Side-chain swaps in a minibinder against a Porphyromonas protein

A binder at this site had to cover a surface where aromatic and aliphatic side chains lay close to charged ones and to exposed backbone, and each kind of group gives up its surrounding water on different terms. The target was a Type I restriction enzyme R protein N-terminal domain-containing protein from Porphyromonas, possibly a single domain of it. Every structure and binding outcome here came from computation rather than experiment.

Target sequence: MKQGEGSDNTTGRGTIFDPLRQKYVALTPEERVRQVFVKFLMERMEYPMGLMANEYAIKVGRLEKRCDTVVFDRHLTPLMVIEYKAPHIALTQAVIDQVFRYNSVLRVPYIVITNGTQIGVFRVGYDGAPTEQLPHLPTYPSLLAL

Starting binder, 63 residues: MLKVKGVVKEDEKKKIIYAKPPSKDGKPISAKDYFEFMEKIEEYAEKKGFEVIPLFPQINASR

Structure prediction before any mutation:
Amino acid sequence: MKQGEGSDNTTGRGTIFDPLRQKYVALTPEERVRQVFVKFLMERMEYPMGLMANEYAIKVGRLEKRCDTVVFDRHLTPLMVIEYKAPHIALTQAVIDQVFRYNSVLRVPYIVITNGTQIGVFRVGYDGAPTEQLPHLPTYPSLLAL
Amino acid sequence: MLKVKGVVKEDEKKKIIYAKPPSKDGKPISAKDYFEFMEKIEEYAEKKGFEVIPLFPQINASR
Repeated sequence: MKQGEGSDNTTGRGTIFDPLRQKYVALTPEERVRQVFVKFLMERMEYPMGLMANEYAIKVGRLEKRCDTVVFDRHLTPLMVIEYKAPHIALTQAVIDQVFRYNSVLRVPYIVITNGTQIGVFRVGYDGAPTEQLPHLPTYPSLLAL
Repeated sequence: MLKVKGVVKEDEKKKIIYAKPPSKDGKPISAKDYFEFMEKIEEYAEKKGFEVIPLFPQINASR
């Protein structure tokens, strides 16, 4: 792709290293939120780097759904999807509903949404089961035990 | 060194600063203020030799 070639805002201070994608990416407000959160997951919540992927496409039949961050179980099955918003975007019920609608076809057990200042953590219900908001983000071992 | 707004707690033994971006009445801050906060907290932590652990308040999904 030739777009952004030699761009002022994509060089040096306008980029951030993404250890999951192993490359520098543009430092947007949303990207900053993602990188802060992923670092927190790895360093403080015991989420293994090798079991997370950024900008990952999950295949559902013939469709691909790109997710902001996917966390996998030890069998490489998607366990949690994390969706980010820029810090100035309020996490309203409408925003939350849109994230659920986009991700519902993936049938992952957990959805997280964050804008860097607030977080919503959900254990998703399917086939008539209720979705529950968790009181806190689980550690990775706790996720496996649930 | 000047105290940084958003520091909630400092643990001298673990060399950890617990912080959250300042917010007003639960409303999001501007992207500019978020970047400024992150730079200030990282600078403050670096000068103390501490690491930053962010705190994330849960949203209020319903009444």

The binder met the target mainly through its first helix, its third strand and the loop after that strand. Each step was made on the best design so far.

The first step swapped binder glutamate 51 to threonine, in the third strand, and scored below the starting design. Glu51 had formed a salt bridge with target Arg44, which a short, neutral threonine cannot do. The variant could not be placed reliably on the target, so that explanation remained a guess.

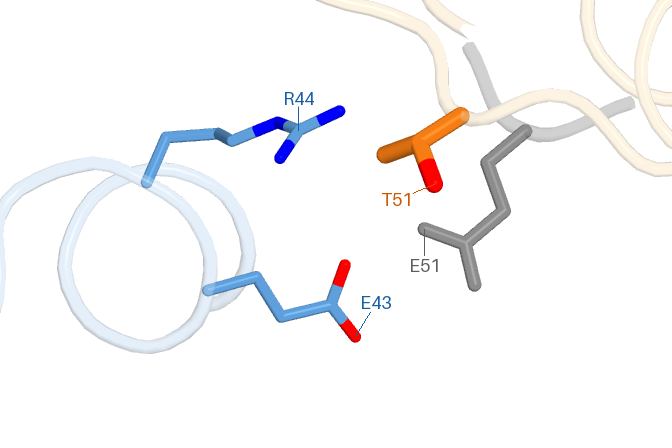
Glutamate 51 to threonine, with the old side chain gray, the new one orange, and target Glu43 and Arg44 blue. Throughout, dashed lines are the polar contacts of just the one model drawn; the description keeps to bonds found in a majority of the models.

Swapping proline 57 to glutamate, in the loop after the strand, greatly improved the modelled interface and was carried forward. The position kept its backbone hydrogen bond with target Ile119 and added another with Thr117, while neighboring binder Phe56 gained packing against target Thr117 and Gln118. Proline has no amide hydrogen and restricts the chain, so replacing it probably helped the two backbones pair.

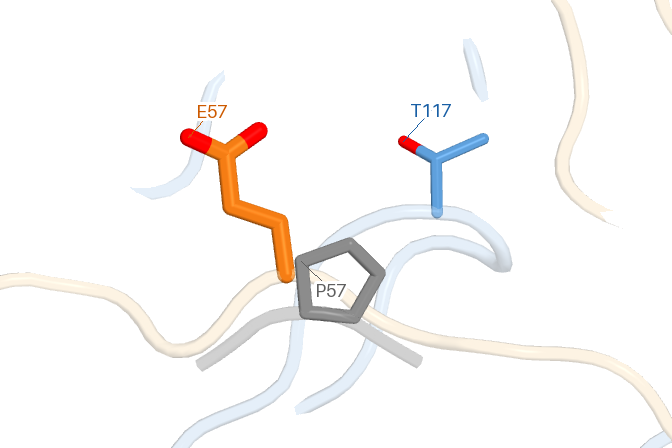
Proline 57 to glutamate, beside target Thr117.

In the same loop, phenylalanine 56 to isoleucine was strongly disfavored by the calculation. The ring had rested against target Phe37, Phe40 and the stretch from Gly116 to Ile119. Isoleucine kept the rest but lost Phe40, as did binder Pro54. A smaller, branched side chain apparently filled this aromatic hollow less well.

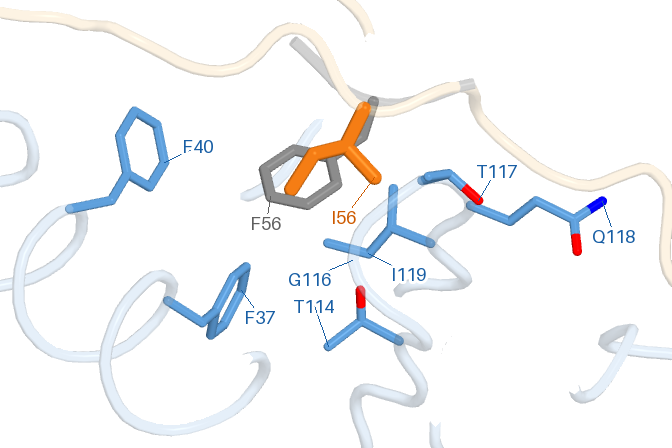
Phenylalanine 56 to isoleucine, among target Phe37, Phe40 and Gly116 to Ile119.

The next step paired phenylalanine 56 to valine with glutamate 57 to arginine, and scored far below the best design so far. Valine reached neither Phe37 nor Phe40 of the target, whereas arginine preserved the backbone hydrogen bonds. Lost packing was a plausible cause, but the charge reversal could also have contributed.

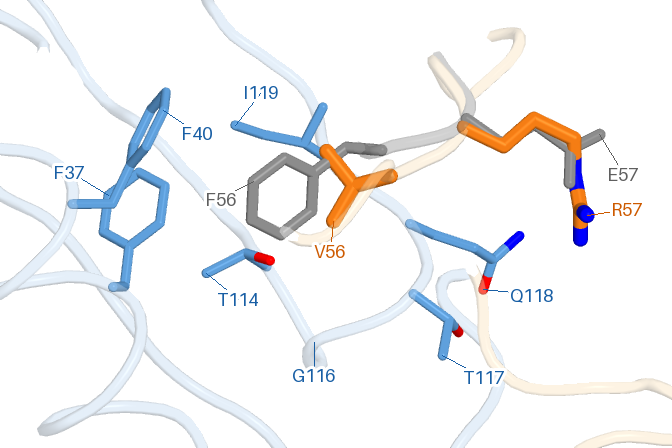
Phenylalanine 56 to valine and glutamate 57 to arginine, with target Phe37, Phe40, Thr117 and Ile119.

On the first helix, glutamate 39 to aspartate left the modelled interface about as good as before and was not adopted at this step. The shorter acid exchanged packing against target Thr11 for a salt bridge with target Arg32, seemingly an even trade.

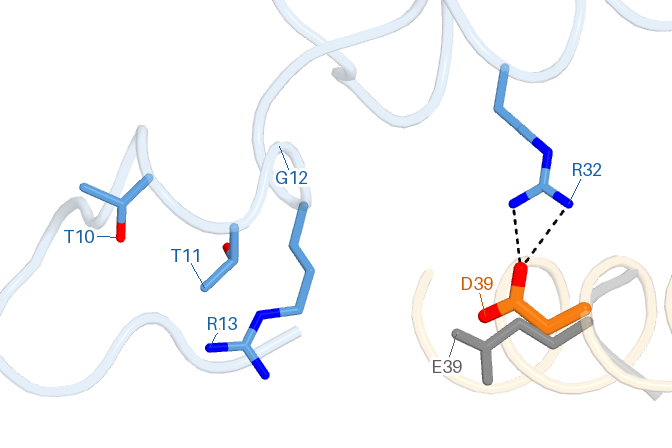
Glutamate 39 to aspartate, near target Thr11 and Arg32.

With tyrosine 34 to valine in the helix and leucine 55 to phenylalanine in the loop, the design underperformed badly in silico. Binder Tyr34 had lain against target Arg32, Val33, Pro87 and Gly116, while Leu55 only grazed target Thr117. No dependable model of the new complex emerged. Removing a ring that spanned a target helix and nearby loops may have been costly, but the two swaps were not separated.

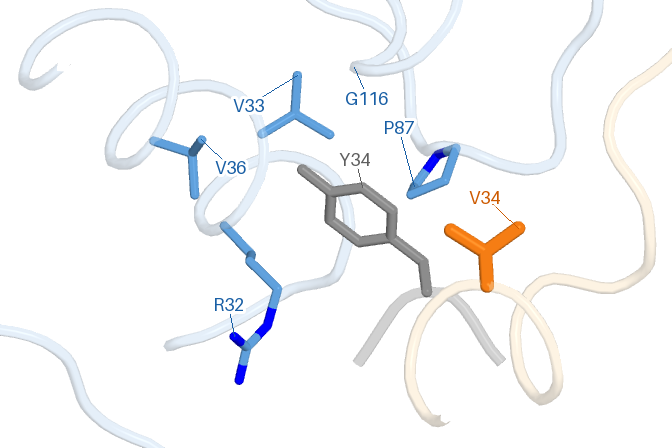
Tyrosine 34 to valine, with target Arg32, Val33, Pro87 and Gly116.

Glutamate 39 to aspartate and glutamate 51 to threonine, made together, outperformed the best design so far in silico, and both were kept. Binder Asp39 again paired with target Arg32. Thr51 gave up the salt bridge to target Arg44, but also removed a negative charge from beside target Glu43. Relief of that repulsion may have helped. Since the aspartate alone had been neutral and the threonine had been disfavored in the starting design, the benefit seemed to depend on the surrounding sequence.

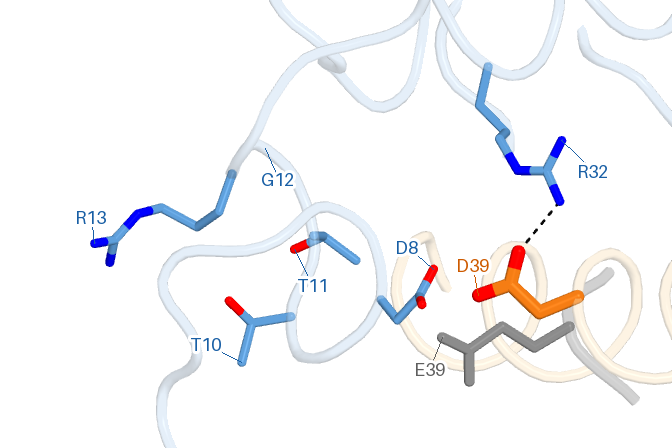
Glutamate 39 to aspartate, with target Asp8, Thr11, Arg13 and Arg32.

Alanine 31 to serine, early in the helix, scored level with the best design so far and was set aside. Serine stayed against target Pro29 and added a hydrogen bond to target His88. Such a bond may only repay the cost of taking a hydroxyl out of water.

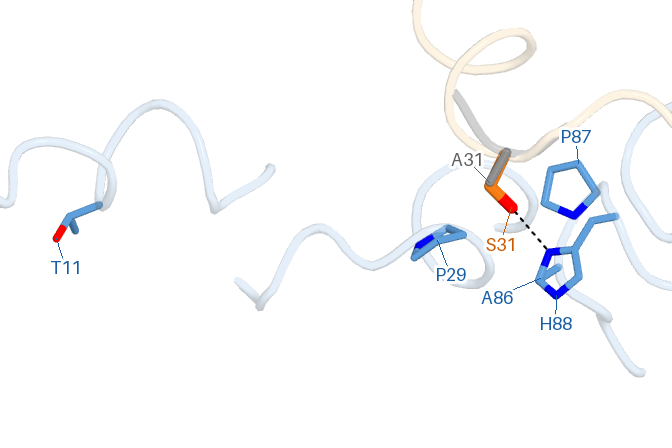
Alanine 31 to serine, near target Pro29 and His88.

The calculation disfavored glutamate 57 to valine. The backbone hydrogen bonds with target Thr117 and Ile119 survived, so the contacts did not explain the drop. Valine's branching or the missing charge might have mattered; an available amide hydrogen was evidently not the whole story at this loop position.

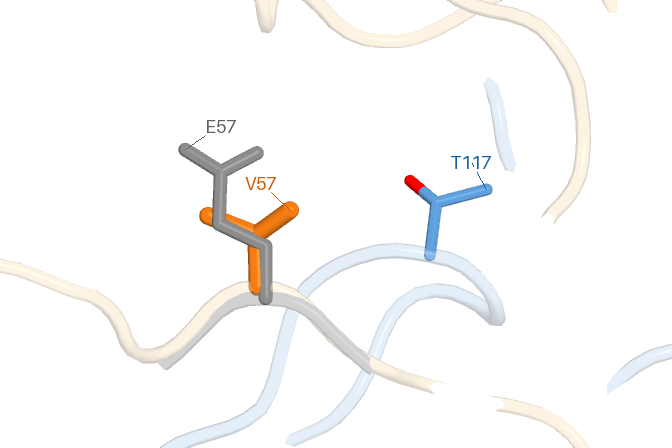
Glutamate 57 to valine, beside target Thr117.

When glycine 26 to serine was combined with alanine 31 to methionine, the modelled interface deteriorated sharply. Binder position 26, in a loop, made no lasting contact in either form, and Met31 kept target Pro29 while also reaching His88. The contacts thus showed no obvious loss. The loop may have needed glycine's flexibility, or methionine may have been too bulky, but neither was tested alone.

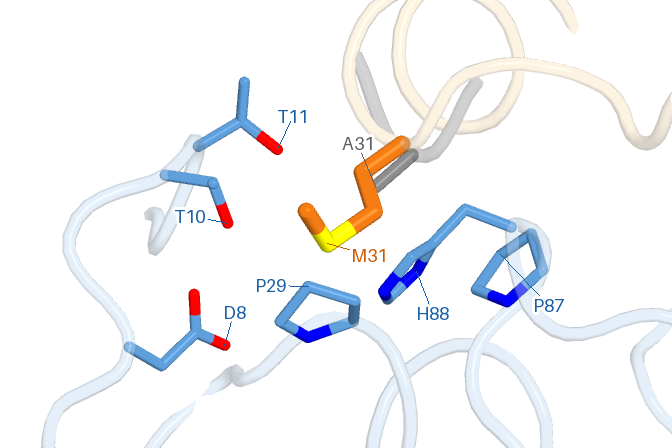
Alanine 31 to methionine, with target Pro29, Pro87 and His88.

Isoleucine 53 to valine, in the third strand, was favored by the calculation and carried forward. Both side chains lay against target Phe40 and Arg44, so the contacts offered no clear reason. Valine suits a strand well and is one carbon smaller, which perhaps allowed an easier fit against the same surface.

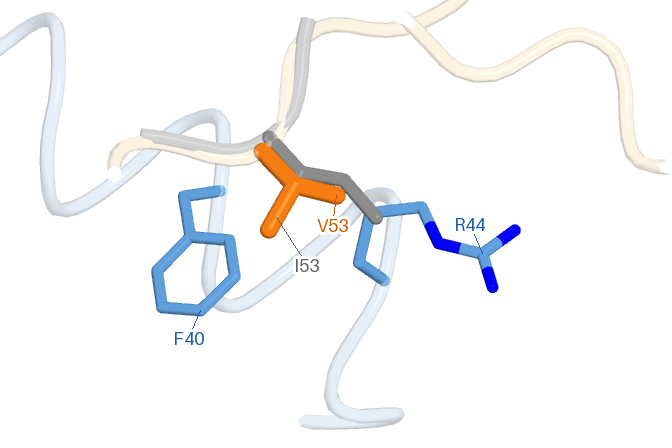
Isoleucine 53 to valine, against target Phe40 and Arg44.

Made on its own, phenylalanine 56 to valine scored below the best design so far. The ring was by then no longer packed against target Phe40, but it still met Phe37 and Gly116, and valine lost both. This again suggested that the hollow suited a side chain with the reach and flat face of phenylalanine.

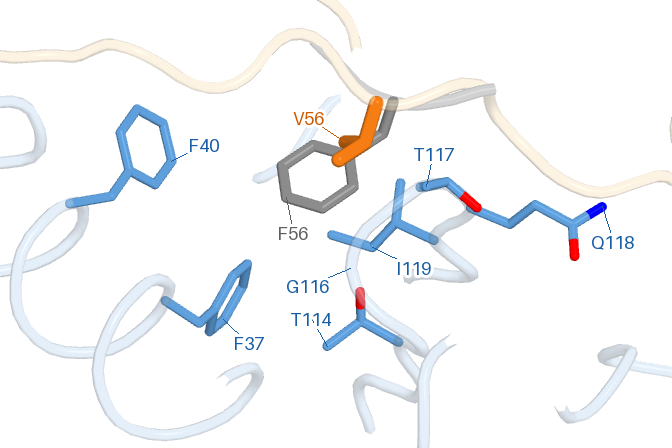
Phenylalanine 56 to valine, among target Phe37, Phe40 and Gly116 to Ile119.

Swapping the binder's glutamate 43 to tryptophan, in the first helix, made no appreciable difference in silico and was not kept. Neither residue touched the target consistently, so the large ring presumably had nothing to bury itself against.

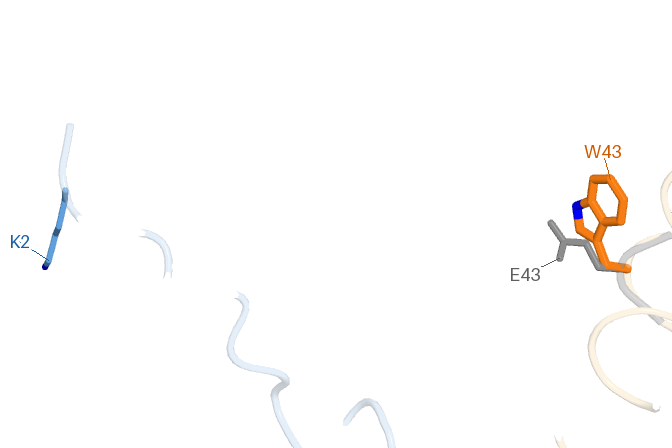
Binder glutamate 43 to tryptophan, with target Lys2.

One residue earlier, glutamate 42 to asparagine underperformed in silico. Binder Glu42 had formed a salt bridge with target Arg32, and the shorter, neutral amide only brushed that arginine. New packing by binder Met38 against target Arg32, and by binder Phe56 against target Phe40, apparently did not make up for the lost charge pair.

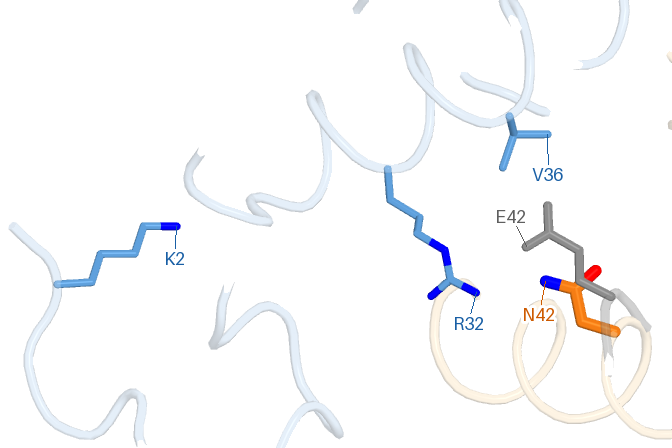
Glutamate 42 to asparagine, near target Lys2, Arg32 and Val36.

The modelled interface deteriorated with threonine 51 to lysine. Threonine had made only glancing contact with target Glu43 and Arg44, whereas lysine formed a salt bridge with that glutamate, so the new contact did not account for the result. With opposite charges adjacent on the target, either charge at binder position 51 may be attracted by one and repelled by the other.

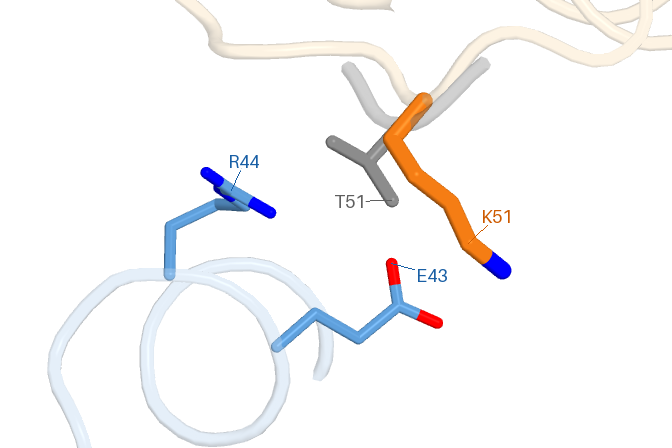
Threonine 51 to lysine, beside target Glu43 and Arg44.

Phenylalanine 35 to glutamate, in the helix, was neither favored nor disfavored, and phenylalanine stayed. The ring had covered target Thr10, Leu27, Thr28, Pro29 and Arg32, while glutamate scarcely reached Leu27 and Arg32. The contacts did not explain this tolerance, though an acid near the arginine might have offset the lost packing.

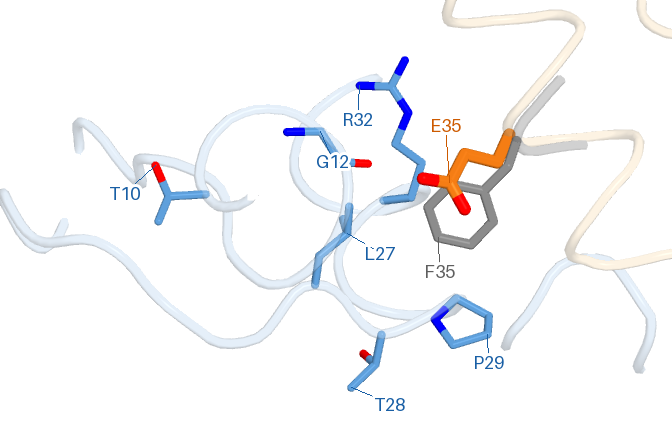
Phenylalanine 35 to glutamate, with target Thr10, Leu27, Thr28, Pro29 and Arg32.

Glutamate 42 to arginine scored far below the best design so far. The salt bridge with target Arg32 gave way to a close approach of like charges. Together with the milder loss for asparagine, this implied that charge governed the position, with an acid preferred, a neutral residue worse and a base worst.

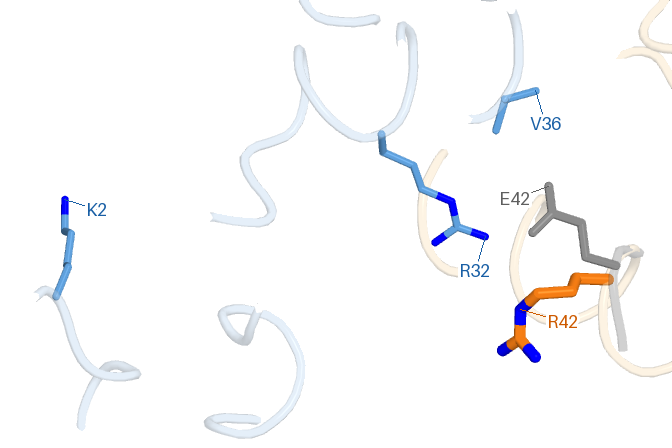
Glutamate 42 to arginine, near target Lys2, Arg32 and Val36.

The best design overall carried proline 57 to glutamate, glutamate 39 to aspartate, glutamate 51 to threonine and isoleucine 53 to valine. It scored far above the starting design, and its interface was predicted with confidence.

Final binder: MLKVKGVVKEDEKKKIIYAKPPSKDGKPISAKDYFEFMDKIEEYAEKKGFTVVPLFEQINASR

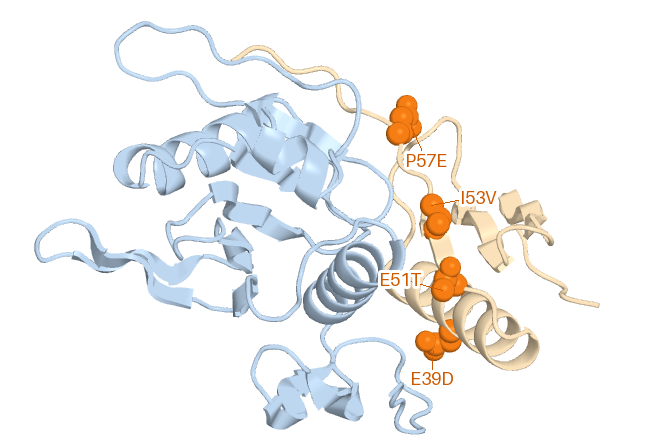
The whole final complex, with the target pale blue, the binder pale orange and the side chains that differ from the start as orange spheres.

Against this target, the predictions favored a binder loop that paired its backbone with target Thr117 and Ile119. Glutamate at binder position 57 did better than valine and far better than proline, and position 56 called for phenylalanine against target Phe37 rather than a smaller, branched residue. Binder Ile59 lay among target Leu91, Ile96 and Phe122, although it was never varied. On the strand, the calculation preferred valine to isoleucine at position 53 and, once Glu57 and Asp39 were present, neutral threonine to either charge at position 51.

On the helix, the predictions favored an acid at position 42 facing target Arg32, with Asp39 sharing that partner, and strongly disfavored arginine at 42. Binder Tyr34, Ala31 and the loop residues Gly26 and Leu55 seemed safest left alone, though the evidence came from paired swaps and serine was tolerated at 31. Position 35 accepted glutamate despite its broad packing, and bulk at position 43, away from the contact surface, brought no predicted gain.